The target was a Knr4/Smi1-like domain-containing protein from Streptosporangiaceae: MADNDDAWRELLGQAPGFPTVGASEADIAEQEERLGVRLPPSYRAFLRIANGWGQGIFRPVNEIGRVRDLAPWLAELADPNPAYPIDSASDEDYFVYGDDQDPVFYRPEYLPDSILIGQFDDGDFFLNPHVISQTGEWEASFAAAWLPGVERYRSFFDLVARDMDRFKDSQPDES

The starting design was a 65-residue minibinder: MPKLSREQLKRLKKVILGERDEEEVKEEIIEEKKEEGEEVTDSDLEEVLYYIRRLVYPERHKEGR

Structure prediction before any mutation:
């Protein structure tokens, strides 16, 4: 995708908090080494444009980490607990993207190793290294204390693009 | 699971938090879905409330209540 930076700049220009300051390649590589991963292409491209965005909607790359470490409520859902009657979703139910998706069909075992990258609206954004496309994109996800299940997107770019209207109103009621 | 908007789901969270009346919110959502041409039952909404309660109070799931 020769024009990923242009696509990101066009998309982010629709939202408050633009322009931004990106991370250097060295900054990103340092955090990839800390986490033991190679971050997916659309997220890396975003970080080069915006390293920290929307007053913490998306974190600076040095503040991302595993769900098990940074979002214990999500990690507890992944813990095998007989009080949770949710079975891991089948491929047929899980790999439905877009308007037909039912978030309740998620896979709890994917949550602890996912990388938390941001928070919004009492929920968390994370990237799932267990589901990787042919182009190297990781599934991107959102979970919140008001949302049964996990919303899933084909990539980080798709997550932001599909949900951009919410990011246009990215001034949380913090005061 | 019924298909609810994020705003409808957040109202159900307020019920779990004790900030809104359960029957009042369920009636609101059922009427809103009817205006959208969808039937949503009281039982459907109770299932959604069950999942939201587990998300809001996860430690209580382990107690086997």
């Amino acid at each position: 995708m020769a024009d990923n930076d242009d696509a990101w700049r066009e998309l982010l220009g629709q939202a408050p908090g633009f322009p931004t300051v990106g991370a250097s390649e060295a900054d990103i590589a340092e955090q990839e080494e800390r986490l033991g991963v190679r971050l997916p292409p659309s997220y890396r491209a975003f970080l080069r444009i915006a390293n920290g965005w929307g007053q913490g909607i998306f974190r600076p790359v040095n503040e991302i980490g595993r769900v098990r470490d940074l979002a214990p409520w999500l990690a507890e859902l992944a813990d095998p607990n007989p009080a949770y009657p949710i079975d891991s979703a089948s491929d047929e139910d899980y790999f439905v993207y877009g308007d037909d998706q039912d978030p309740v069909f998620y896979r709890p075992e994917y949550l602890p190793d996912s990388i938390l990258i941001g928070q919004f609206d009492d929920g968390d954004f994370f990237l799932n290294p267990h589901v990787i496309s042919q182009t190297g994109e990781w599934e991107a996800s959102f979970a919140a204390a008001w949302l049964p299940g996990v919303e899933r997107y084909r990539s980080f770019f798709d997550l932001v693009a599909r949900d951009m209207d919410r990011f246009k109103d990215s001034q949380p009621d913090e005061s | 699971m019924p298909k609810l908007s994020r705003e409808q789901l957040k109202r159900l969270k307020k019920v779990i938090l004790g900030e809104r009346d359960e029957e009042e919110v369920k009636e609101e959502i059922i009427e809103e879905k009817k205006e959208e041409g969808e039937e949503v039952t009281d039982s459907d909404l109770e299932e959604v409330l069950y999942y939201i309660r587990r998300l809001v109070y996860p430690e209580r799931h382990k107690e086997g209540r």

The site centred on a target loop running from Ala144 to Gly149, with the exposed rings of Trp146 and Pro148. The binder's first helix lay against Trp146, near the target's acidic Asp121, Asp122, Glu151 and Asp163. Its third helix covered a more hydrophobic surface that included the target's Leu77, Tyr84, Ile86 and Val104.

None of these binders was made or assayed, and every structure and binding effect is a computed prediction. Each mutant was built from and compared with the best design so far, called the reference. All swaps were in the binder.

Arg6Leu replaced a first-helix arginine that formed salt bridges with the target's Glu151 and Asp163 and rested against Trp146 and Arg166. Predicted binding was weaker, and the model could not place the mutant reliably. Leucine has no charge to offer an acidic patch, which probably explained the loss.

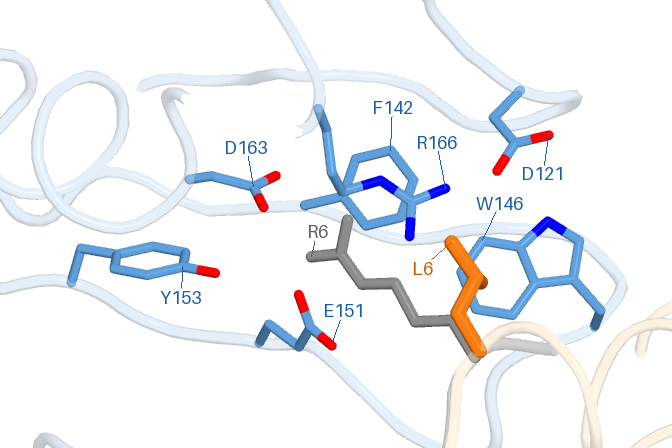
Arg6Leu overlaid on the reference pose near target Trp146, Glu151 and Asp163, with the old side chain gray, the new one orange and target residues blue. These views use one predicted model apiece and draw its polar contacts as dashes; only those that persist from model to model count as bonds in the text.

Leu55Met changed a third-helix residue that touched the target's Leu77, Ala145 and Leu147. Predicted binding became much stronger, and this mutant became the reference. Methionine kept Leu77 and Ala145 and reached Gly149 in place of Leu147. Elsewhere, binder Arg6 gained a salt bridge to target Asp121, binder Val56 and Pro58 met the target, and binder Lys13 lost its bridge to Asp122. A flexible, unbranched side chain may have let the whole binder seat better.

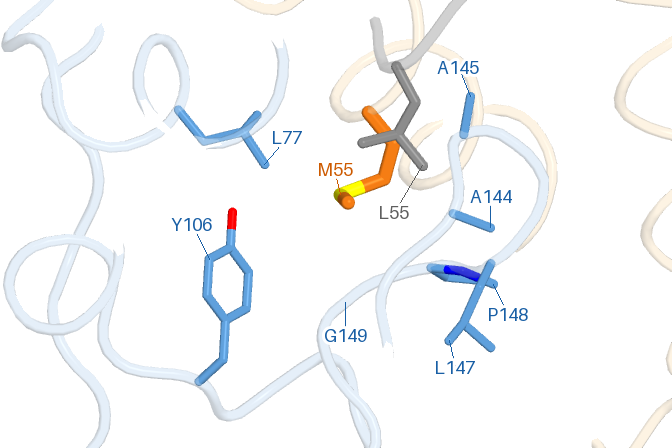
Leu55Met beside target Leu77, Ala145, Leu147 and Gly149.

Arg6Trp put a large aromatic ring in place of the arginine, which now paired with the target's Asp121, Glu151 and Asp163 and also touched Phe142 and Trp146. The mutant was predicted to bind far more weakly, with no dependable pose. Despite the aromatic neighbours, bulk apparently could not substitute for charge.

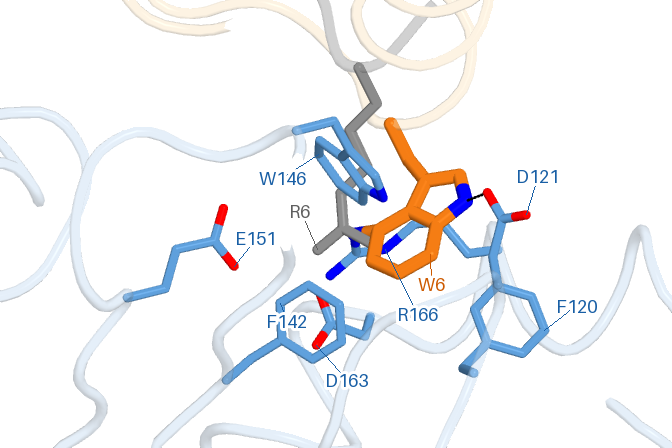
Arg6Trp among target Asp121, Phe142, Trp146, Glu151 and Asp163.

Ser5Arg + Lys10Glu altered a loop serine with no lasting target contact and a first-helix lysine that bridged to the target's Asp121 and lay on Trp146. Predicted binding weakened sharply. Arg5 found no steady partner, while Glu10 stayed on Trp146 but sat near the like-charged Asp122. The binder shifted, and its Arg6 lost target Glu151. Repulsion from Glu10 was a plausible cause, though the swaps were not separated.

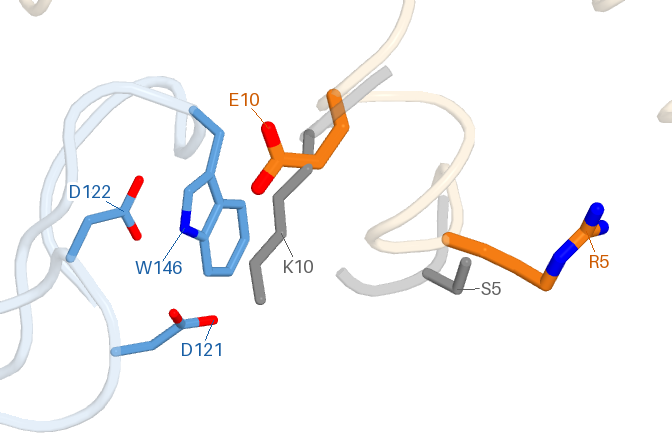
Ser5Arg + Lys10Glu, with target Asp121, Asp122 and Trp146.

Arg6Leu was then tried in the Met55 background, where the arginine's partners included target Asp121 as well as Glu151 and Asp163. Predicted binding was much weaker, and the placement was again uncertain. Improved packing on the third helix evidently did not make these salt bridges dispensable.

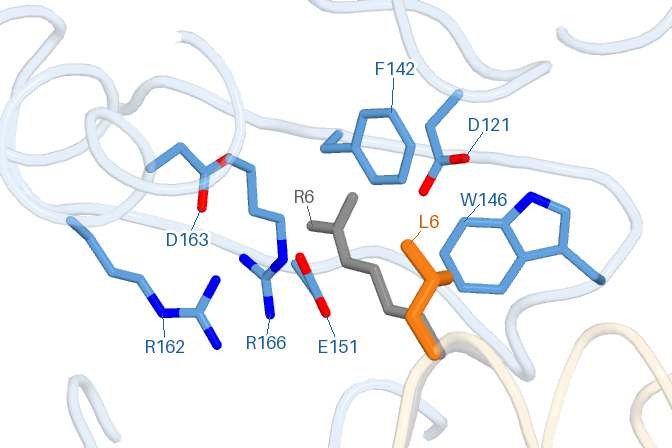
Arg6Leu overlaid on the reference pose near target Asp121, Glu151 and Asp163.

Lys3Leu replaced a lysine in the binder's N-terminal loop that hydrogen-bonded to the backbone of target Asp99. The prediction was for far weaker binding, without a trustworthy pose. A leucine side chain cannot donate a hydrogen bond, so the loop may have lost an anchor.

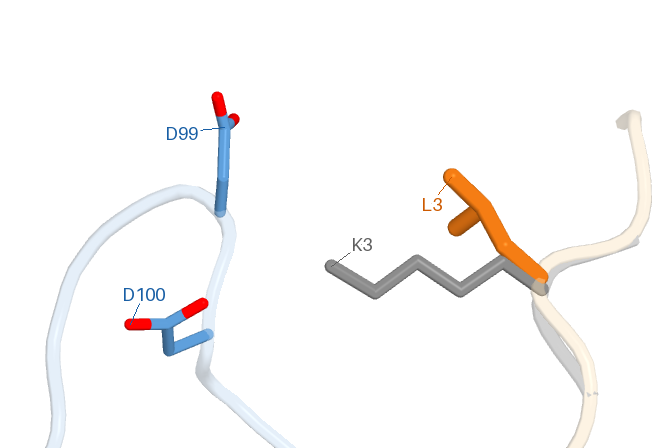
Lys3Leu overlaid on the reference pose beside target Asp99 and Asp100.

Arg6Lys + His61Tyr exchanged the salt-bridging arginine for another basic residue and changed a C-terminal loop histidine that touched target Tyr84. Predicted binding fell a long way. Lys6 kept only the contact with Trp146, and Tyr61 made no stable contact. Lysine's compact amine may be unable to span several carboxylates as arginine's guanidinium can, although the tyrosine could share the blame.

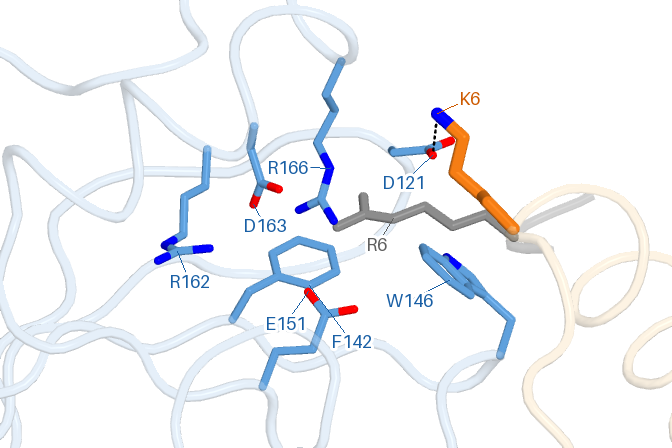
The Arg6Lys swap near target Asp121, Trp146, Glu151 and Asp163.

Arg6Glu reversed the charge of a residue that paired with the target's acids but also lay close to its positive Arg162 and Arg166. Predicted binding was weaker. Glu6 formed a salt bridge with Arg166 and stayed on Trp146, but now faced Asp121 with a like charge. The new pairing seemed a poor trade for those given up.

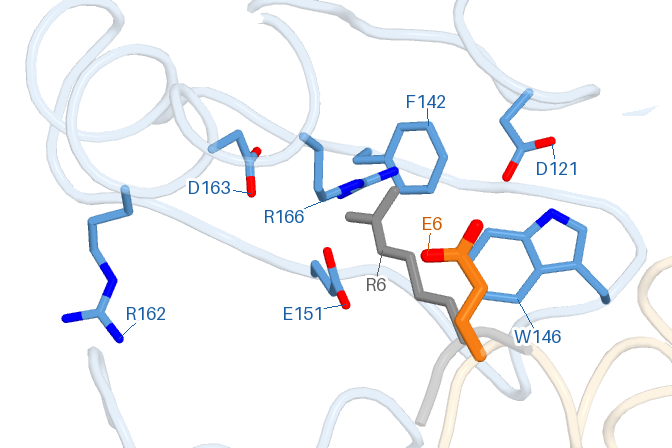
Arg6Glu among target Asp121, Trp146, Glu151 and Arg166.

Arg6Glu + Met55Ile combined that reversal with a change to the methionine lying on the target's Leu77, Ala145 and Gly149. Binding was predicted to be much weaker, and no reliable pose emerged. Because Arg6Glu alone had cost less, the shorter, branched isoleucine probably added a packing penalty.

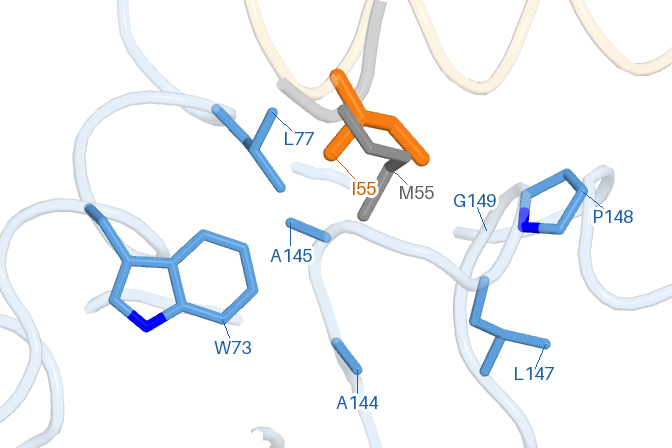
The Met55Ile swap overlaid on the reference pose near target Leu77, Ala145 and Gly149.

Lys3His offered a polar ring in place of the lysine bonded to the backbone of target Asp99. Much weaker predicted binding followed. His3 held no steady contact, although binder Met1 picked up target Asp102. Histidine is shorter and mostly uncharged, so polarity alone was apparently not enough.

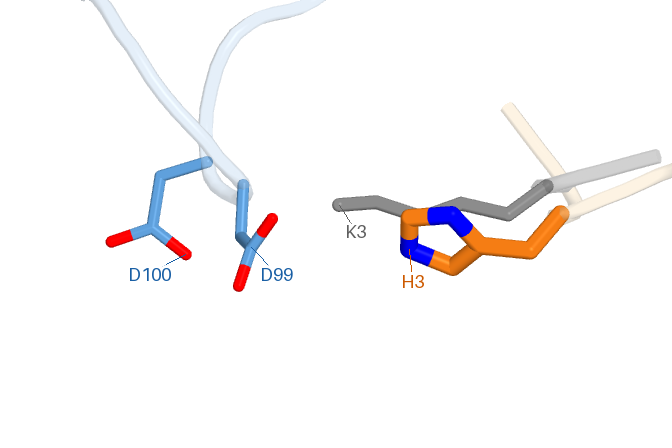
Lys3His beside target Asp99 and Asp100.

Leu17Val shortened a first-helix residue that had no persistent contact with the target. Predicted binding was stronger, and the mutant took over as the reference, carrying Met55 and Val17. The valine made no steady target contact either, so the contacts did not explain the gain.

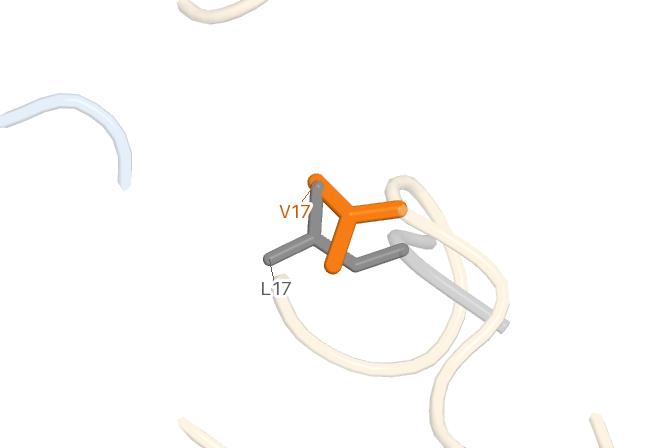
Leu17Val, with no target residue close enough to be drawn.

Lys10Gln + Glu59Leu neutralized both the lysine paired with target Asp121 and a loop glutamate that had no regular partner. Predicted binding dropped steeply. Gln10 kept Trp146 and hydrogen-bonded to Asp121, while Leu59 settled against the target's Trp73 and Ala145. Binder Met55 lost a contact it had acquired with Trp73. Trading a salt bridge for a neutral bond may have outweighed the new packing, but neither swap was tested alone.

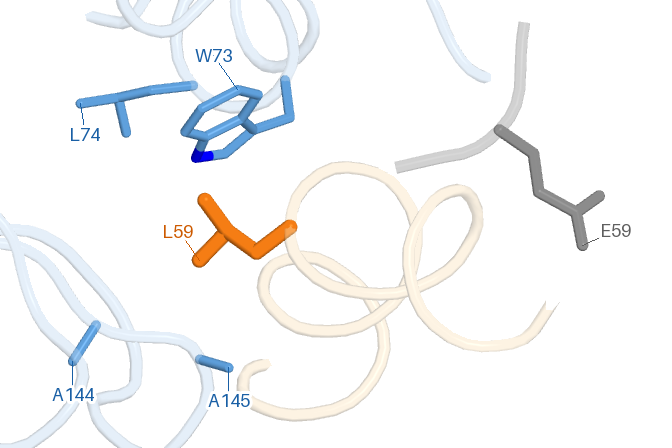
The Glu59Leu swap near target Trp73 and Ala145, with the reference binder overlaid on the mutant's pose.

Lys3Asp + Arg54Phe changed the lysine bonded to target Asp99 and a third-helix arginine resting on target Ile86. Predicted binding was far weaker, and the mutant could not be placed with confidence. A carboxylate beside the target's Asp99 and Asp100 would be expected to repel them, and the other swaps at position 3 had also fared badly. The phenylalanine's own effect remained unknown.

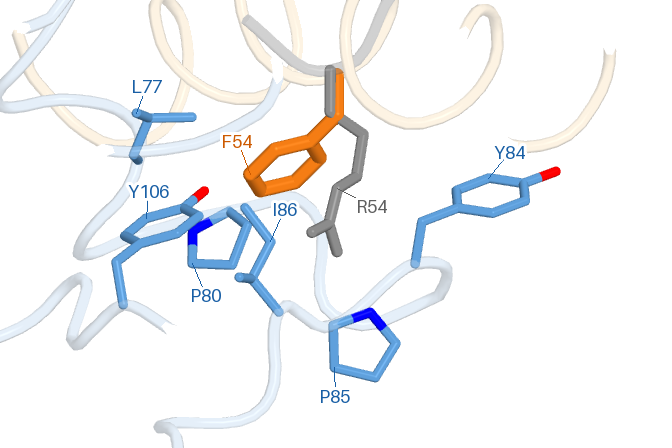
The Arg54Phe swap overlaid on the reference pose near target Tyr84, Pro85 and Ile86.

Tyr51Leu + Arg54Met made two third-helix residues aliphatic. The tyrosine had covered the target's Val104 and Pro148, and the arginine had touched Ile86. The pair greatly weakened predicted binding. Met54 kept Ile86, but Leu51 reached only Pro148, and binder Met55 came off target Trp73. Leucine may have been too small to span the tyrosine's patch, though losing the arginine could also have mattered.

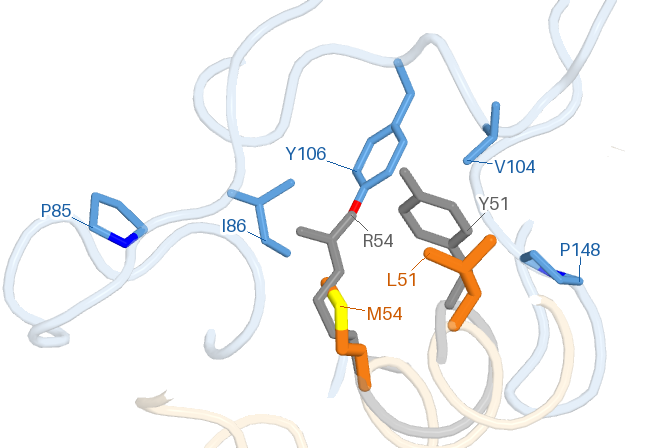
Tyr51Leu + Arg54Met near target Ile86, Val104 and Pro148.

Lys10Leu, on its own, replaced the lysine that lay along target Trp146 and paired with Asp121. Predicted binding was much weaker, with no convincing pose. Together with the glutamate and glutamine mutants, this suggested that the position needed its positive tip as well as its hydrocarbon stem.

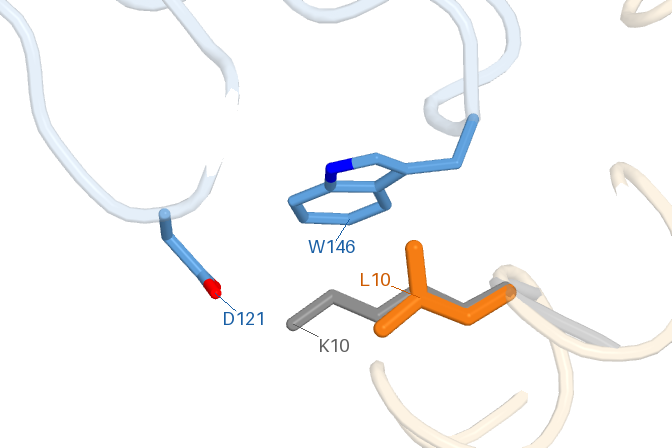
Lys10Leu overlaid on the reference pose beside target Asp121 and Trp146.

Arg6Glu returned in the Val17 background, where the arginine bridged to the target's Asp121 and Glu151. This time predicted binding was far weaker. Glu6 again paired with Arg166 and sat near Asp121, but the binder shifted and its Met55 left target Trp73. As before, the site seemed to favor a positive residue.

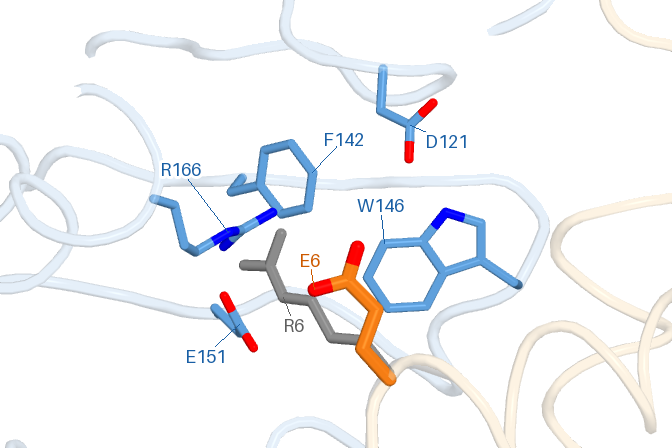
Arg6Glu near target Asp121, Glu151 and Arg166.

His61Phe changed the C-terminal loop histidine, which in this reference only grazed target Asn81. Predicted binding was essentially unchanged, and the swap was not kept. Phe61 merely brushed target Tyr84, probably too lightly to matter.

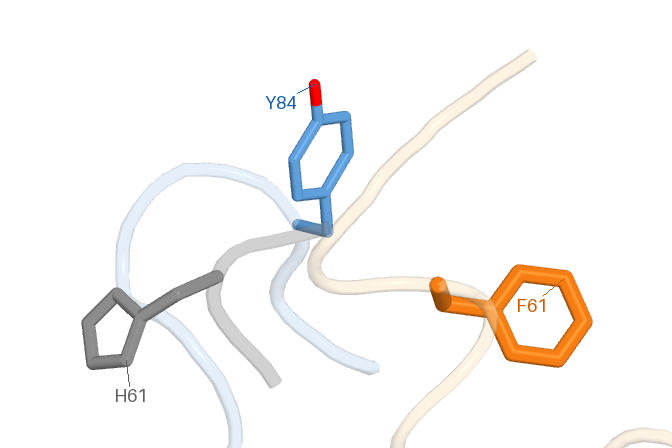
His61Phe near target Tyr84, with the reference binder overlaid on the mutant's pose.

Arg53Trp + Tyr57Pro replaced a third-helix arginine and a tyrosine in the following loop, neither in steady contact with the target. Predicted binding was stronger, and both swaps joined the reference. Trp53 lay against target Tyr84, binder Arg54 gained a hydrogen bond to that tyrosine's backbone, and Pro57 skimmed target Trp73. Binder Met55 lost Trp73 here too, so that contact appeared dispensable. New aromatic packing or a stiffer loop could have helped, and the credit could not be divided.

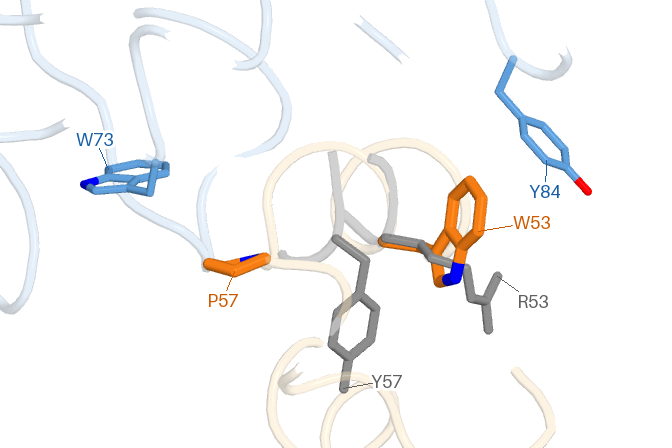
Arg53Trp + Tyr57Pro, with target Trp73 and Tyr84.

Tyr51Phe removed the hydroxyl from the ring covering the target's Val104 and Pro148. Predicted binding stayed about level, and the reference retained its tyrosine. Phe51 kept both contacts, suggesting that the ring did the work.

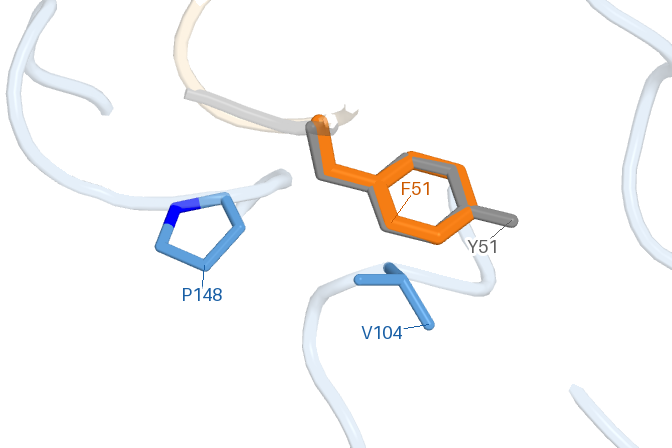
Tyr51Phe against target Val104 and Pro148.

The best design carried Leu17Val + Arg53Trp + Leu55Met + Tyr57Pro. Its interface was modelled with confidence, and its predicted binding was much stronger than that of the starting design.

Its sequence was: MPKLSREQLKRLKKVIVGERDEEEVKEEIIEEKKEEGEEVTDSDLEEVLYYIWRMVPPERHKEGR

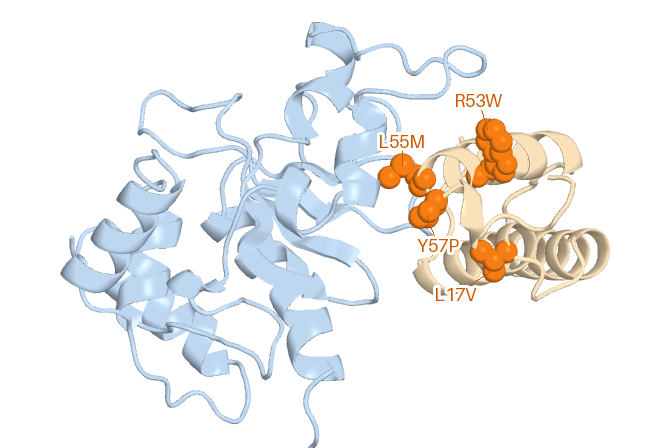
The final complex, with the target pale blue, the binder pale orange and side chains that differ from the start as orange spheres.

For this target, the predictions favored a binder that surrounded Trp146 and Pro148 with packing and met the neighbouring acids with long, positive side chains. The positions to preserve were binder Arg6, facing target Asp121 and Glu151, binder Lys10, facing Asp121, and binder Lys3, bonded to the backbone of Asp99 and Gln101. Every mutant that altered them had weaker predicted binding, so neutral or acidic replacements were best avoided, and even lysine at position 6 was doubtful.

On the third helix, the predictions favored flexible methionine over branched side chains at 55, against the target's Leu77, Ala145 and Gly149, and an aromatic ring at 51, over Val104 and Pro148. They also supported keeping Arg54 beside target Ile86 and adding Trp53 against Tyr84 together with Pro57, though none of these was tested singly. Val17 helped for reasons unexplained. Added hydrophobic surface was no general remedy, and was disfavored wherever it displaced a positive charge aimed at the target's acids.